The target is homogentisate 1,2-dioxygenase from Hephaestia, possibly a single domain of it.

Target sequence: MLSLLLPLLLAQAAAAPASAPVLACDKPAALPAAFAGWRSPGRVPAIGKAFLVEARDPATVRGLAVTAVSRPGRAALVPIEIATAGTYRVALSEGAWVDMVQSGTPLPSVAHGHGPRCSGIHKIVDFRLAPGRYALQLSAMQTPQVRVLIARG

Starting minibinder sequence: MIDLEEVKKSGKAYIPESEAKKLVKYLKKKGLLDDSQIKQLKENMKDLNDPEKLNIVINVLKRFKVKYKVEKDSEGKYRFYFILD

Modelled complex:
């Protein structure tokens, strides 16, 4: 049987989670204590403090894992130092794939979900981390800038 | 016409070593991936029976518009060939 081979482009449906309907918010939600600094982002990445991350063309971001390069859209890579073992929660204001990378290898998350309603937190992804040097890797970023907070707890 | 979802579910996909070397050489020559990313891609190409690793490789091909063919060999495995400029 003669097989005719054509180039196949299968759109990989890496489904971003469907957005829940947005309800009107009269005032900002109370935040968990771990996210107390969520509304005061700075410029310098740090554990326990919110910071802003710019989305960049993946070709300009050195050190991205191949998993991030394989996704369409913009990316970012943020060096992170972990001093204390524990579960770390990564809160994002907008949609993106979130990987915690060590030595080029993405680590599995241990949980993920949406932030509290009316908090401005779109997504929270949890990682179990030992002390060491990591990179927070964002890919398929949906906006030019994303607020991030990494908190133990 | 081969359905990539069937290929992923089969657990029987591979890239011949000569084809893997061609792809790596092409991507390095074009400056499309750095050395660390090339190393990671090589590791993923070693075990395309894992659907996640196959998925990563296919997405790299799509990202950089690398044309490829897939055919079923005499043992029922899915073999990949690249069409490089």
């Amino acid at each position: 049987m003669l097989s005719l081979l054509l180039p196949l482009l299968l759109a990989q449906a890496a489904a971003a989670p469907a957005s829940a309907p947005v309800l009107a918010c009269d005032k900002p939600a109370a935040l968990p204590a771990a996210f107390a600094g969520w509304r005061s982002p700075g410029r310098v990445p740090a554990i326990g403090k919110a910071f802003l991350v710019e989305a960049r063309d993946p070709a300009t971001v050195r050190g991205l894992a191949v998993t991030a390069v394989s996704r369409p859209g913009r990316a970012a890579l943020v060096p992170i130092e972990i001093a204390t073992a524990g579960t770390y929660r990564v809160a994002l204001s907008e949609g993106a794939w979130v990987d915690m990378v060590q030595s080029g290898t993405p680590l599995p998350s241990v949980a993920h979900g949406h932030g509290p309603r009316c908090s401005g937190i779109h997504k929270i992804v949890d990682f179990r981390l030992a002390p060491g040097r990591y990179a927070l890797q964002l890919s398929a970023m949906q906006t030019p800038q994303v607020r991030v907070l990494i908190a133990r707890g | 016409m081969i359905d990539l979802e069937e290929v992923k579910k089969s657990g029987k996909a591979y890239i011949p070593e000569s084809e893997a070397k061609k792809l790596v050489k092409y991507l390095k020559k074009k400056g499309l991936l750095d050395d660390s990313q090339i190393k990671q891609l090589k590791e993923n190409m070693k075990d395309l029976n894992d659907p996640e690793k196959l998925n990563i490789v296919i997405n790299v091909l799509k990202r950089f518009k690398v044309k490829y063919k897939v055919e079923k060999d005499s043992e029922g495995k899915y073999r990949f060939y690249f069409i490089l400029d």

The structures and binding effects described here, however plausible, were computed rather than measured.

## Mutant 1

Binder tyrosine 68 was changed to histidine and glutamate 71 to aspartate. Neither strand residue had steadily touched the target. The mutant ranked about the same, leaving the starting design as the incumbent. The new residues also lacked steady contacts, which probably explains the tie.

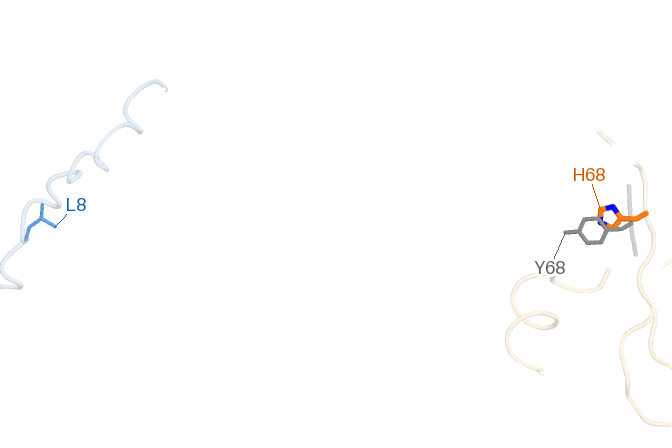
Tyrosine 68 to histidine with target Leu8, showing the old side chain in gray, the new in orange and the target in blue. Dashes in these pictures mark polar contacts in a single prediction; the description keeps to bonds found in a majority of the models.

## Mutant 2

Binder glutamine 37 went to glutamate and arginine 63 to isoleucine. Gln37, in helix 3, had hydrogen-bonded to the target's Leu64 backbone; Arg63, in helix 4, had grazed target Asp57, Pro58, Val69 and Arg71. The pair ranked far worse and could not be placed reliably. Glutamate lacks glutamine's amide donor, a possible cause, though neither substitution was isolated.

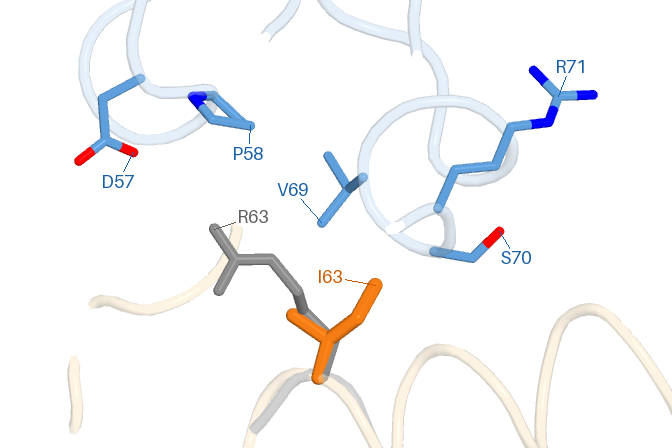
Arginine 63 to isoleucine, overlaid on the earlier pose, with target Asp57, Pro58, Val69 and Arg71.

## Mutant 3

Binder arginine 63, with its glancing contacts, was changed to valine. This was expected to enhance affinity greatly, and the mutant became the incumbent.

Val63 nestled against target Pro58, Ala59 and Val69, a nonpolar patch that probably suits a compact hydrophobic residue better than a long, charged one. The pose shifted, and the backbones of binder Gly31 and Leu32 gained hydrogen bonds to target Arg62. Binder Ile56 moved from target Thr67 to Ser70, while binder Gln40 and Phe64 let go of target Ala65 and Val69, respectively.

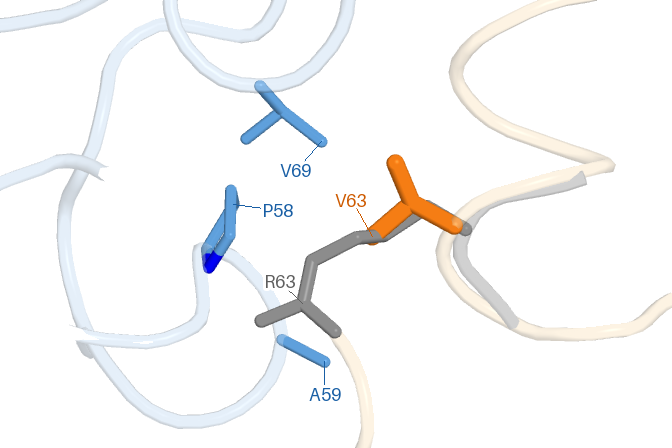
Arginine 63 to valine, the old binder overlaid on the new pose, with target Pro58, Ala59 and Val69.

## Mutant 4

Binder glycine 31, whose loop backbone bonded to target Arg62, went to glutamine, and valine 60, in helix 4 against target Val69 and Ser70, to isoleucine. The result was far inferior by the score. Yet the bond survived, Ile60 added target Val66, and binder Phe64 regained target Val69. These contacts do not explain the loss; crowding or reduced loop flexibility might.

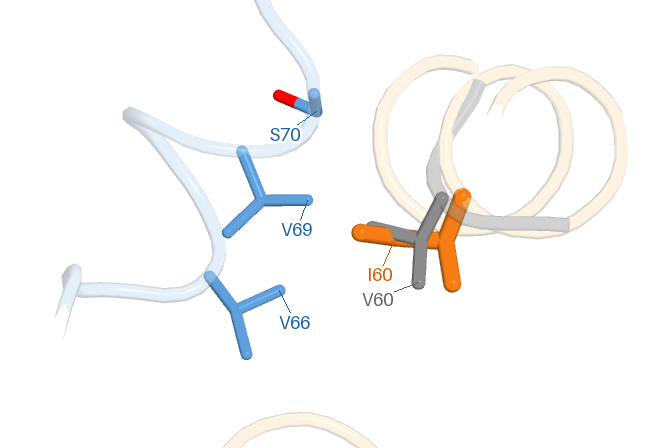
Valine 60 to isoleucine, with target Val66, Val69 and Ser70.

## Mutant 5

Binder leucine 32, backbone-bonded to target Arg62, was changed to lysine, and isoleucine 56, resting on target Val66 and Ser70, to tyrosine. Together they were expected to hurt badly. No dependable pose emerged. Lysine may have repelled Arg62, or tyrosine may have been too bulky.

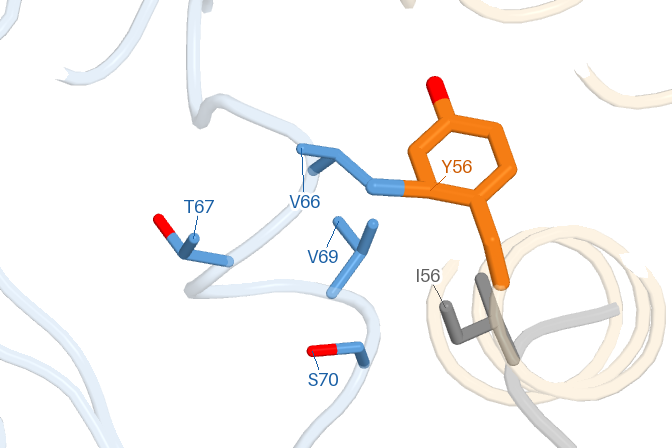
Isoleucine 56 to tyrosine, with target Val66, Thr67, Val69 and Ser70.

## Mutant 6

Binder asparagine 44, in helix 3 and just brushing target Val66, went to alanine. The mutant ranked far worse. Ala44 made no lasting contact, the binder loop lost its bonds to target Arg62, and binder Val60 left target Ser70. Asn44 may therefore help position the interface despite scarcely touching the target.

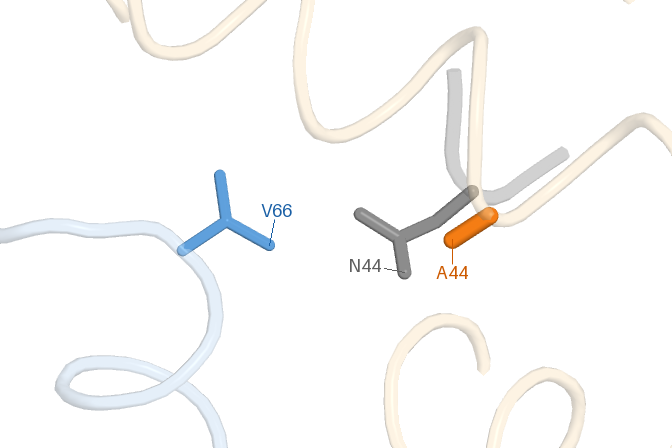
Asparagine 44 to alanine, with target Val66.

## Mutant 7

Binder valine 24, in helix 2, was changed to phenylalanine, and serine 36, in helix 3, to asparagine. Neither had a steady target contact. Superior by the score, this mutant became the incumbent, carrying both substitutions forward with Val63.

Asn36 lightly touched target Gly104, Phe24 made no stable contact, and binder Phe64 returned to target Val69. The benefit may have come through helix packing, but neither substitution can be credited alone.

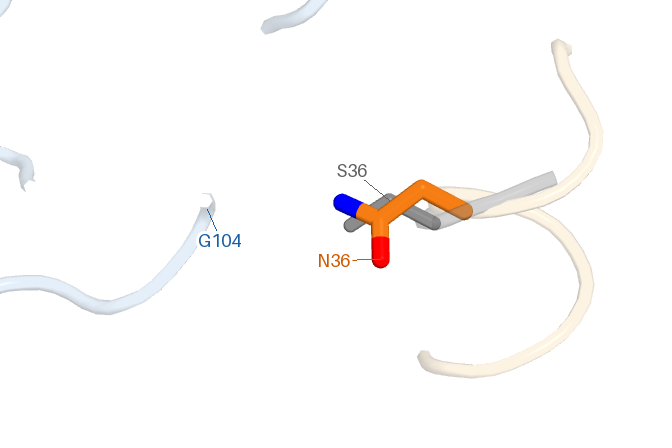
Serine 36 to asparagine, with target Gly104.

## Mutant 8

Binder glutamine 40 went to leucine and valine 60 to lysine. Gln40, in helix 3, had lain against target Val66 and hydrogen-bonded to its backbone; Val60 had touched target Val69 and Ser70. The pair was expected to reduce affinity sharply, and its pose was uncertain. Leucine's side chain cannot make that bond, and lysine probably brought charge onto a nonpolar surface.

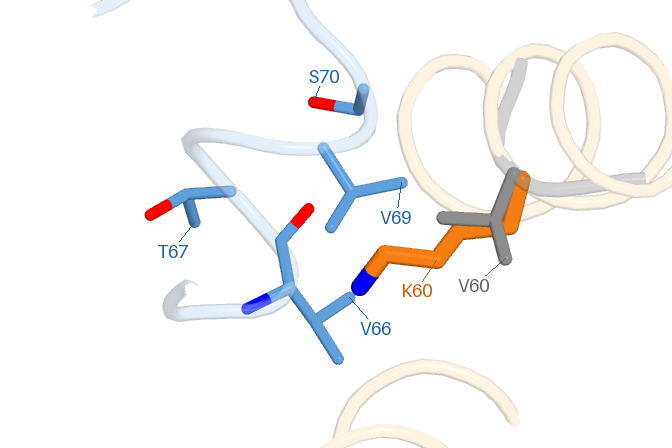
Valine 60 to lysine, overlaid on the earlier pose, with target Val66, Thr67, Val69 and Ser70.

## Mutant 9

Binder leucine 32 was changed to tyrosine and glutamine 40 to phenylalanine. They had hydrogen-bonded to target Arg62 and Val66, respectively. The mutant ranked far worse, with no trustworthy placement. Losing the Gln40 amide is a plausible cause, as is the bulk of either ring.

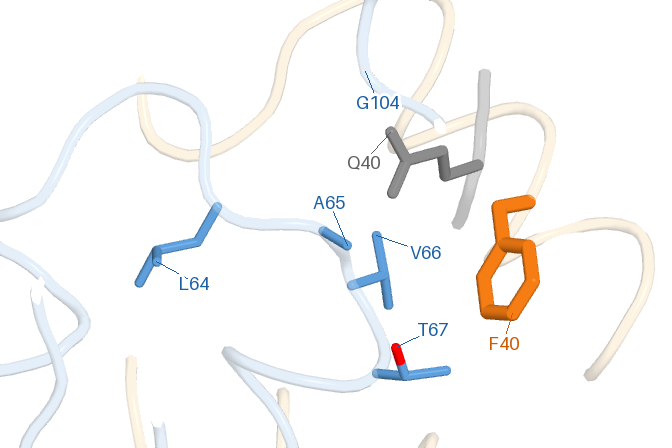
Glutamine 40 to phenylalanine, with target Leu64, Ala65, Val66 and Thr67.

## Mutant 10

Binder valine 60, lying against target Val69 and Ser70, went to phenylalanine. This was expected to hurt. Phe60 kept target Val69 but traded Ser70 for Val66, while the binder's Ile56 backbone gained a hydrogen bond to target Ser70. As with isoleucine earlier, a larger side chain may have fitted less well.

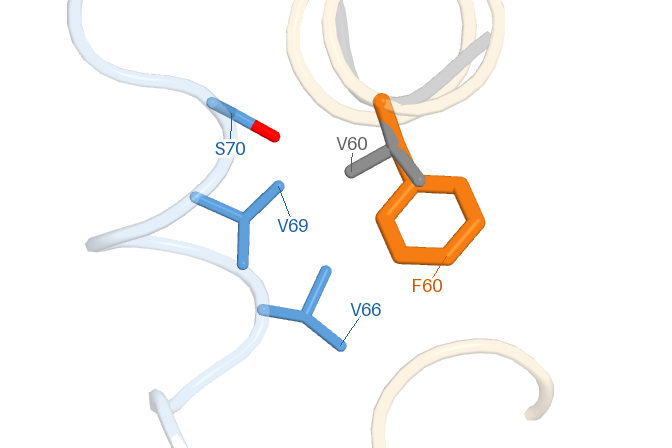
Valine 60 to phenylalanine, with target Val66, Val69 and Ser70.

## Mutant 11

Binder glutamine 40, bonded to the target's Val66 backbone, was changed to tyrosine, and isoleucine 56, against target Ser70, to alanine. By the score, the mutant was far inferior. Its pose was unresolved, as in the other mutants lacking Gln40, which points to that amide, although alanine's reduced packing could also have contributed.

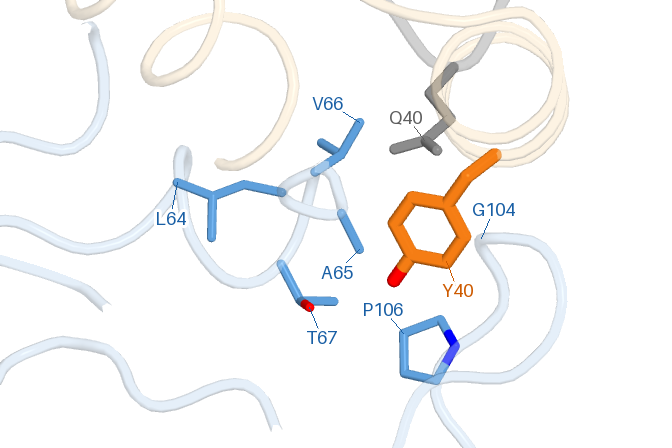
Glutamine 40 to tyrosine, with target Leu64 through Thr67, Gly104 and Pro106.

## Mutant 12

Binder leucine 32, whose backbone bonded to target Arg62, went to glutamine. Predicted affinity was essentially unchanged, and the incumbent stayed. Gln32 held no steady contact, suggesting that this particular bond was dispensable.

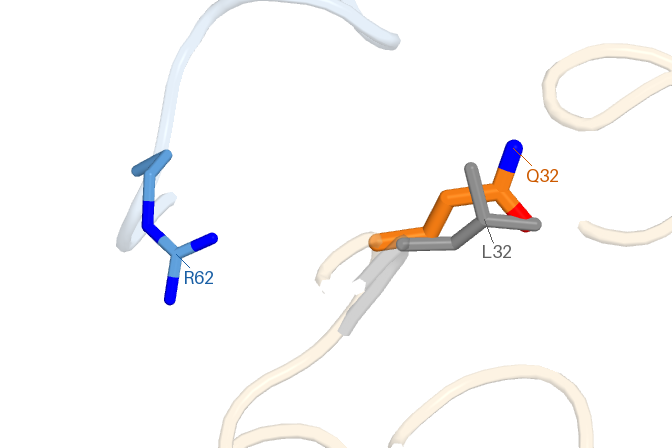
Leucine 32 to glutamine, with target Arg62.

## Mutant 13

Binder leucine 32 was changed to alanine and isoleucine 56 to leucine. Their target partners had been Arg62 and Ser70, respectively. The mutant ranked about level and was not kept. Ala32 lost the backbone bond and binder Val60 left target Val69, but Leu56 covered target Thr67 and Ser70. A similarly sized aliphatic residue seemed acceptable at 56.

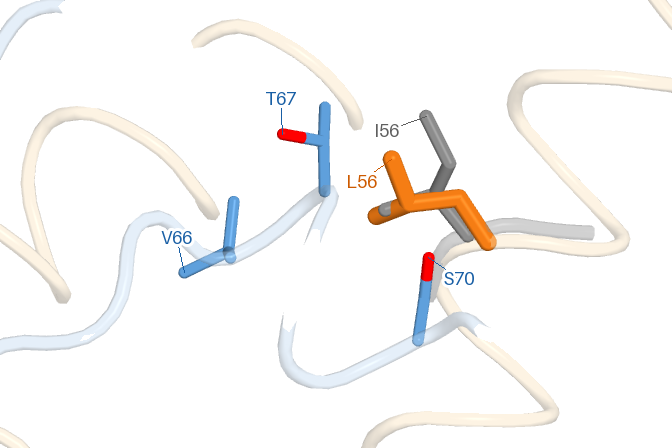
Isoleucine 56 to leucine, with target Val66, Thr67 and Ser70.

## Mutant 14

Binder glutamine 37 went to asparagine and phenylalanine 64 to isoleucine. Gln37 had touched target Gly63 and bonded to the target's Leu64 backbone; Phe64, in helix 4, had covered target Ala59 and Val69. The substitutions were expected to reduce affinity greatly. No reliable pose was found, perhaps because the shorter side chains could not reach their partners.

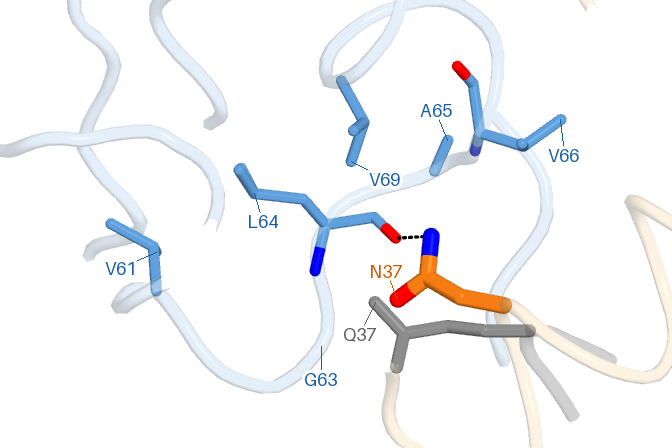
Glutamine 37 to asparagine, with target Val61, Gly63, Leu64 and Val66.

## Mutant 15

Binder leucine 33, a loop residue without steady target contact, was changed to phenylalanine, and glutamine 37, engaging target Gly63 and Leu64, to leucine. This ranked far worse.

Phe33 grazed target Arg62, and Leu37 settled on target Val66 and Val69. Binder Asp34 bonded to the target's Gly63 backbone, and binder Ile56 reached target Val66. These gains apparently could not replace the Gln37 hydrogen bond, though Phe33 may share the blame.

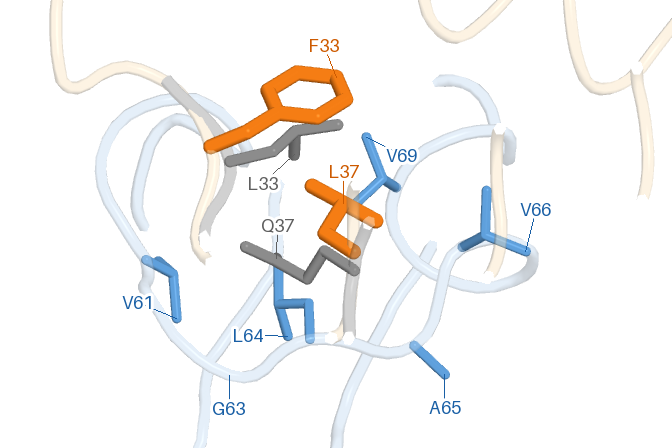
Glutamine 37 to leucine and leucine 33 to phenylalanine, with target Gly63, Leu64, Val66 and Val69.

## Mutant 16

Binder glutamine 37, bonded to target Leu64, went to tyrosine, and isoleucine 56, beside target Ser70, to arginine. The pair was expected to hurt severely and could not be positioned with confidence. Tyrosine probably could not reproduce the amide's geometry, and arginine put charge at a packing position.

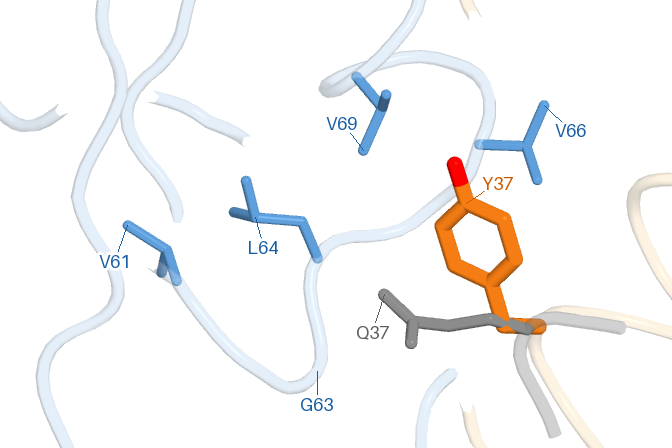
Glutamine 37 to tyrosine, with target Val61, Gly63, Leu64, Val66 and Val69.

## Mutant 17

Binder leucine 32, backbone-bonded to target Arg62, was changed to aspartate, and isoleucine 56, against target Ser70, to lysine. The mutant was far inferior by the score. Asp32 formed no steady contact, even with the oppositely charged Arg62, while Lys56 still met Ser70. Either new charge may have shed water without finding a compensating partner.

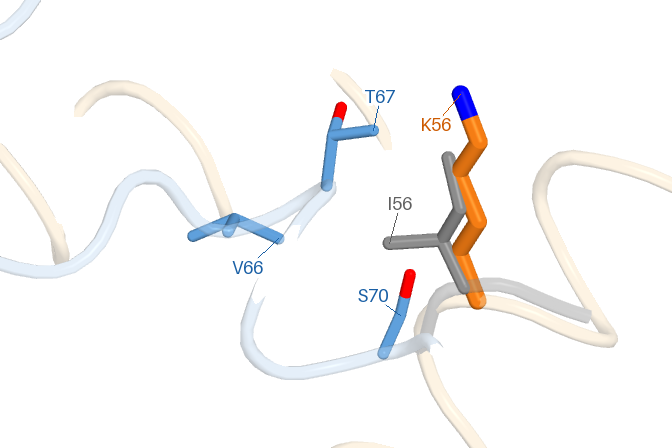
Isoleucine 56 to lysine, with target Val66, Thr67 and Ser70.

## Mutant 18

Binder methionine 45, in helix 3 without steady target contact, went to isoleucine, and valine 63, on target Pro58, Ala59 and Val69, back to arginine. The mutant ranked worse.

Arg63 formed a salt bridge with target Asp57, pressed against Pro58 and Val69, and hydrogen-bonded to the Val69 and Arg71 backbones. However, it missed target Ala59, while binder Gln37 and Val60 lost their packing against target Gly63 and Val69, respectively. Snug nonpolar packing may outweigh those polar gains, although Ile45, also without steady contact, could have mattered.

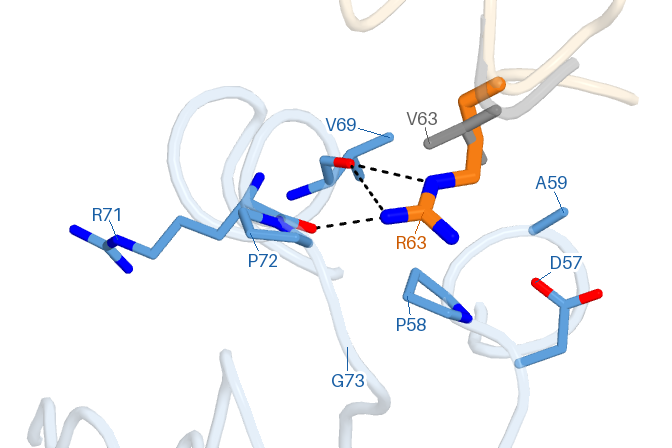
Valine 63 to arginine, with target Asp57, Pro58, Ala59, Val69 and Arg71.

## Mutant 19

Binder leucine 32, backbone-bonded to target Arg62, was changed to glutamate, and leucine 41, in helix 3 against target Val66, to asparagine. A large reduction in affinity was predicted, and the pose was indeterminate. Removing hydrophobic cover from Val66 may have been responsible, as may the new loop charge.

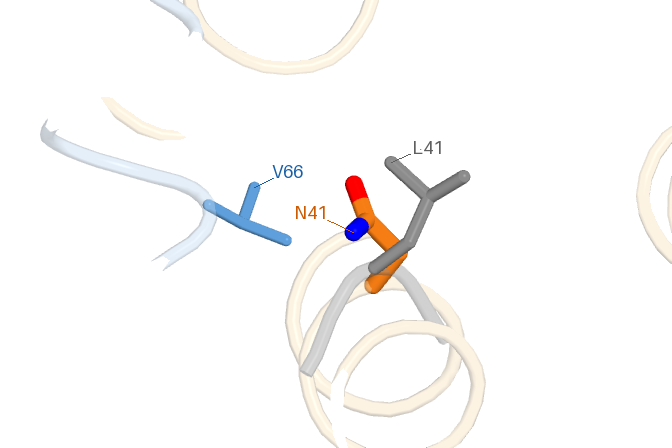
Leucine 41 to asparagine, overlaid on the earlier pose, with target Val66.

## What the predictions favor

Mutant 7 was the best design and ranked far better than the start. It combined arginine 63 to valine, valine 24 to phenylalanine and serine 36 to asparagine, and its interface was predicted with confidence.

Final sequence: MIDLEEVKKSGKAYIPESEAKKLFKYLKKKGLLDDNQIKQLKENMKDLNDPEKLNIVINVLKVFKVKYKVEKDSEGKYRFYFILD

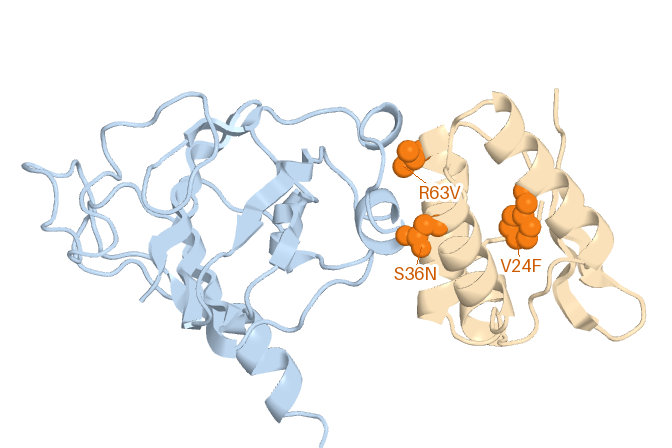
The final complex, with the target pale blue, the binder pale orange and the substituted side chains as orange spheres.

The predictions favor glutamines at binder positions 37 and 40, hydrogen-bonding to the backbones of target Leu64 and Val66, with binder Leu41 against Val66. On helix 4, they favor valine at 63 and phenylalanine at 64 over the target's Pro58, Ala59 and Val69 patch. Around target Ser70, the preferred binder keeps valine at 60, isoleucine or leucine at 56, and the hydrogen-bonding Asn59, which was never varied. It also retains Gly31, backbone-bonded to target Arg62, along with Asn44 and the Phe24 and Asn36 pair.

The predictions argue against replacing either glutamine, trimming Asn44 to alanine, enlarging Val60, or placing charge at binder positions 32, 56, 60 or 63. The evidence is clearest at 44, 60 and 63, where single substitutions changed the ranking; the other cautions rest on paired substitutions.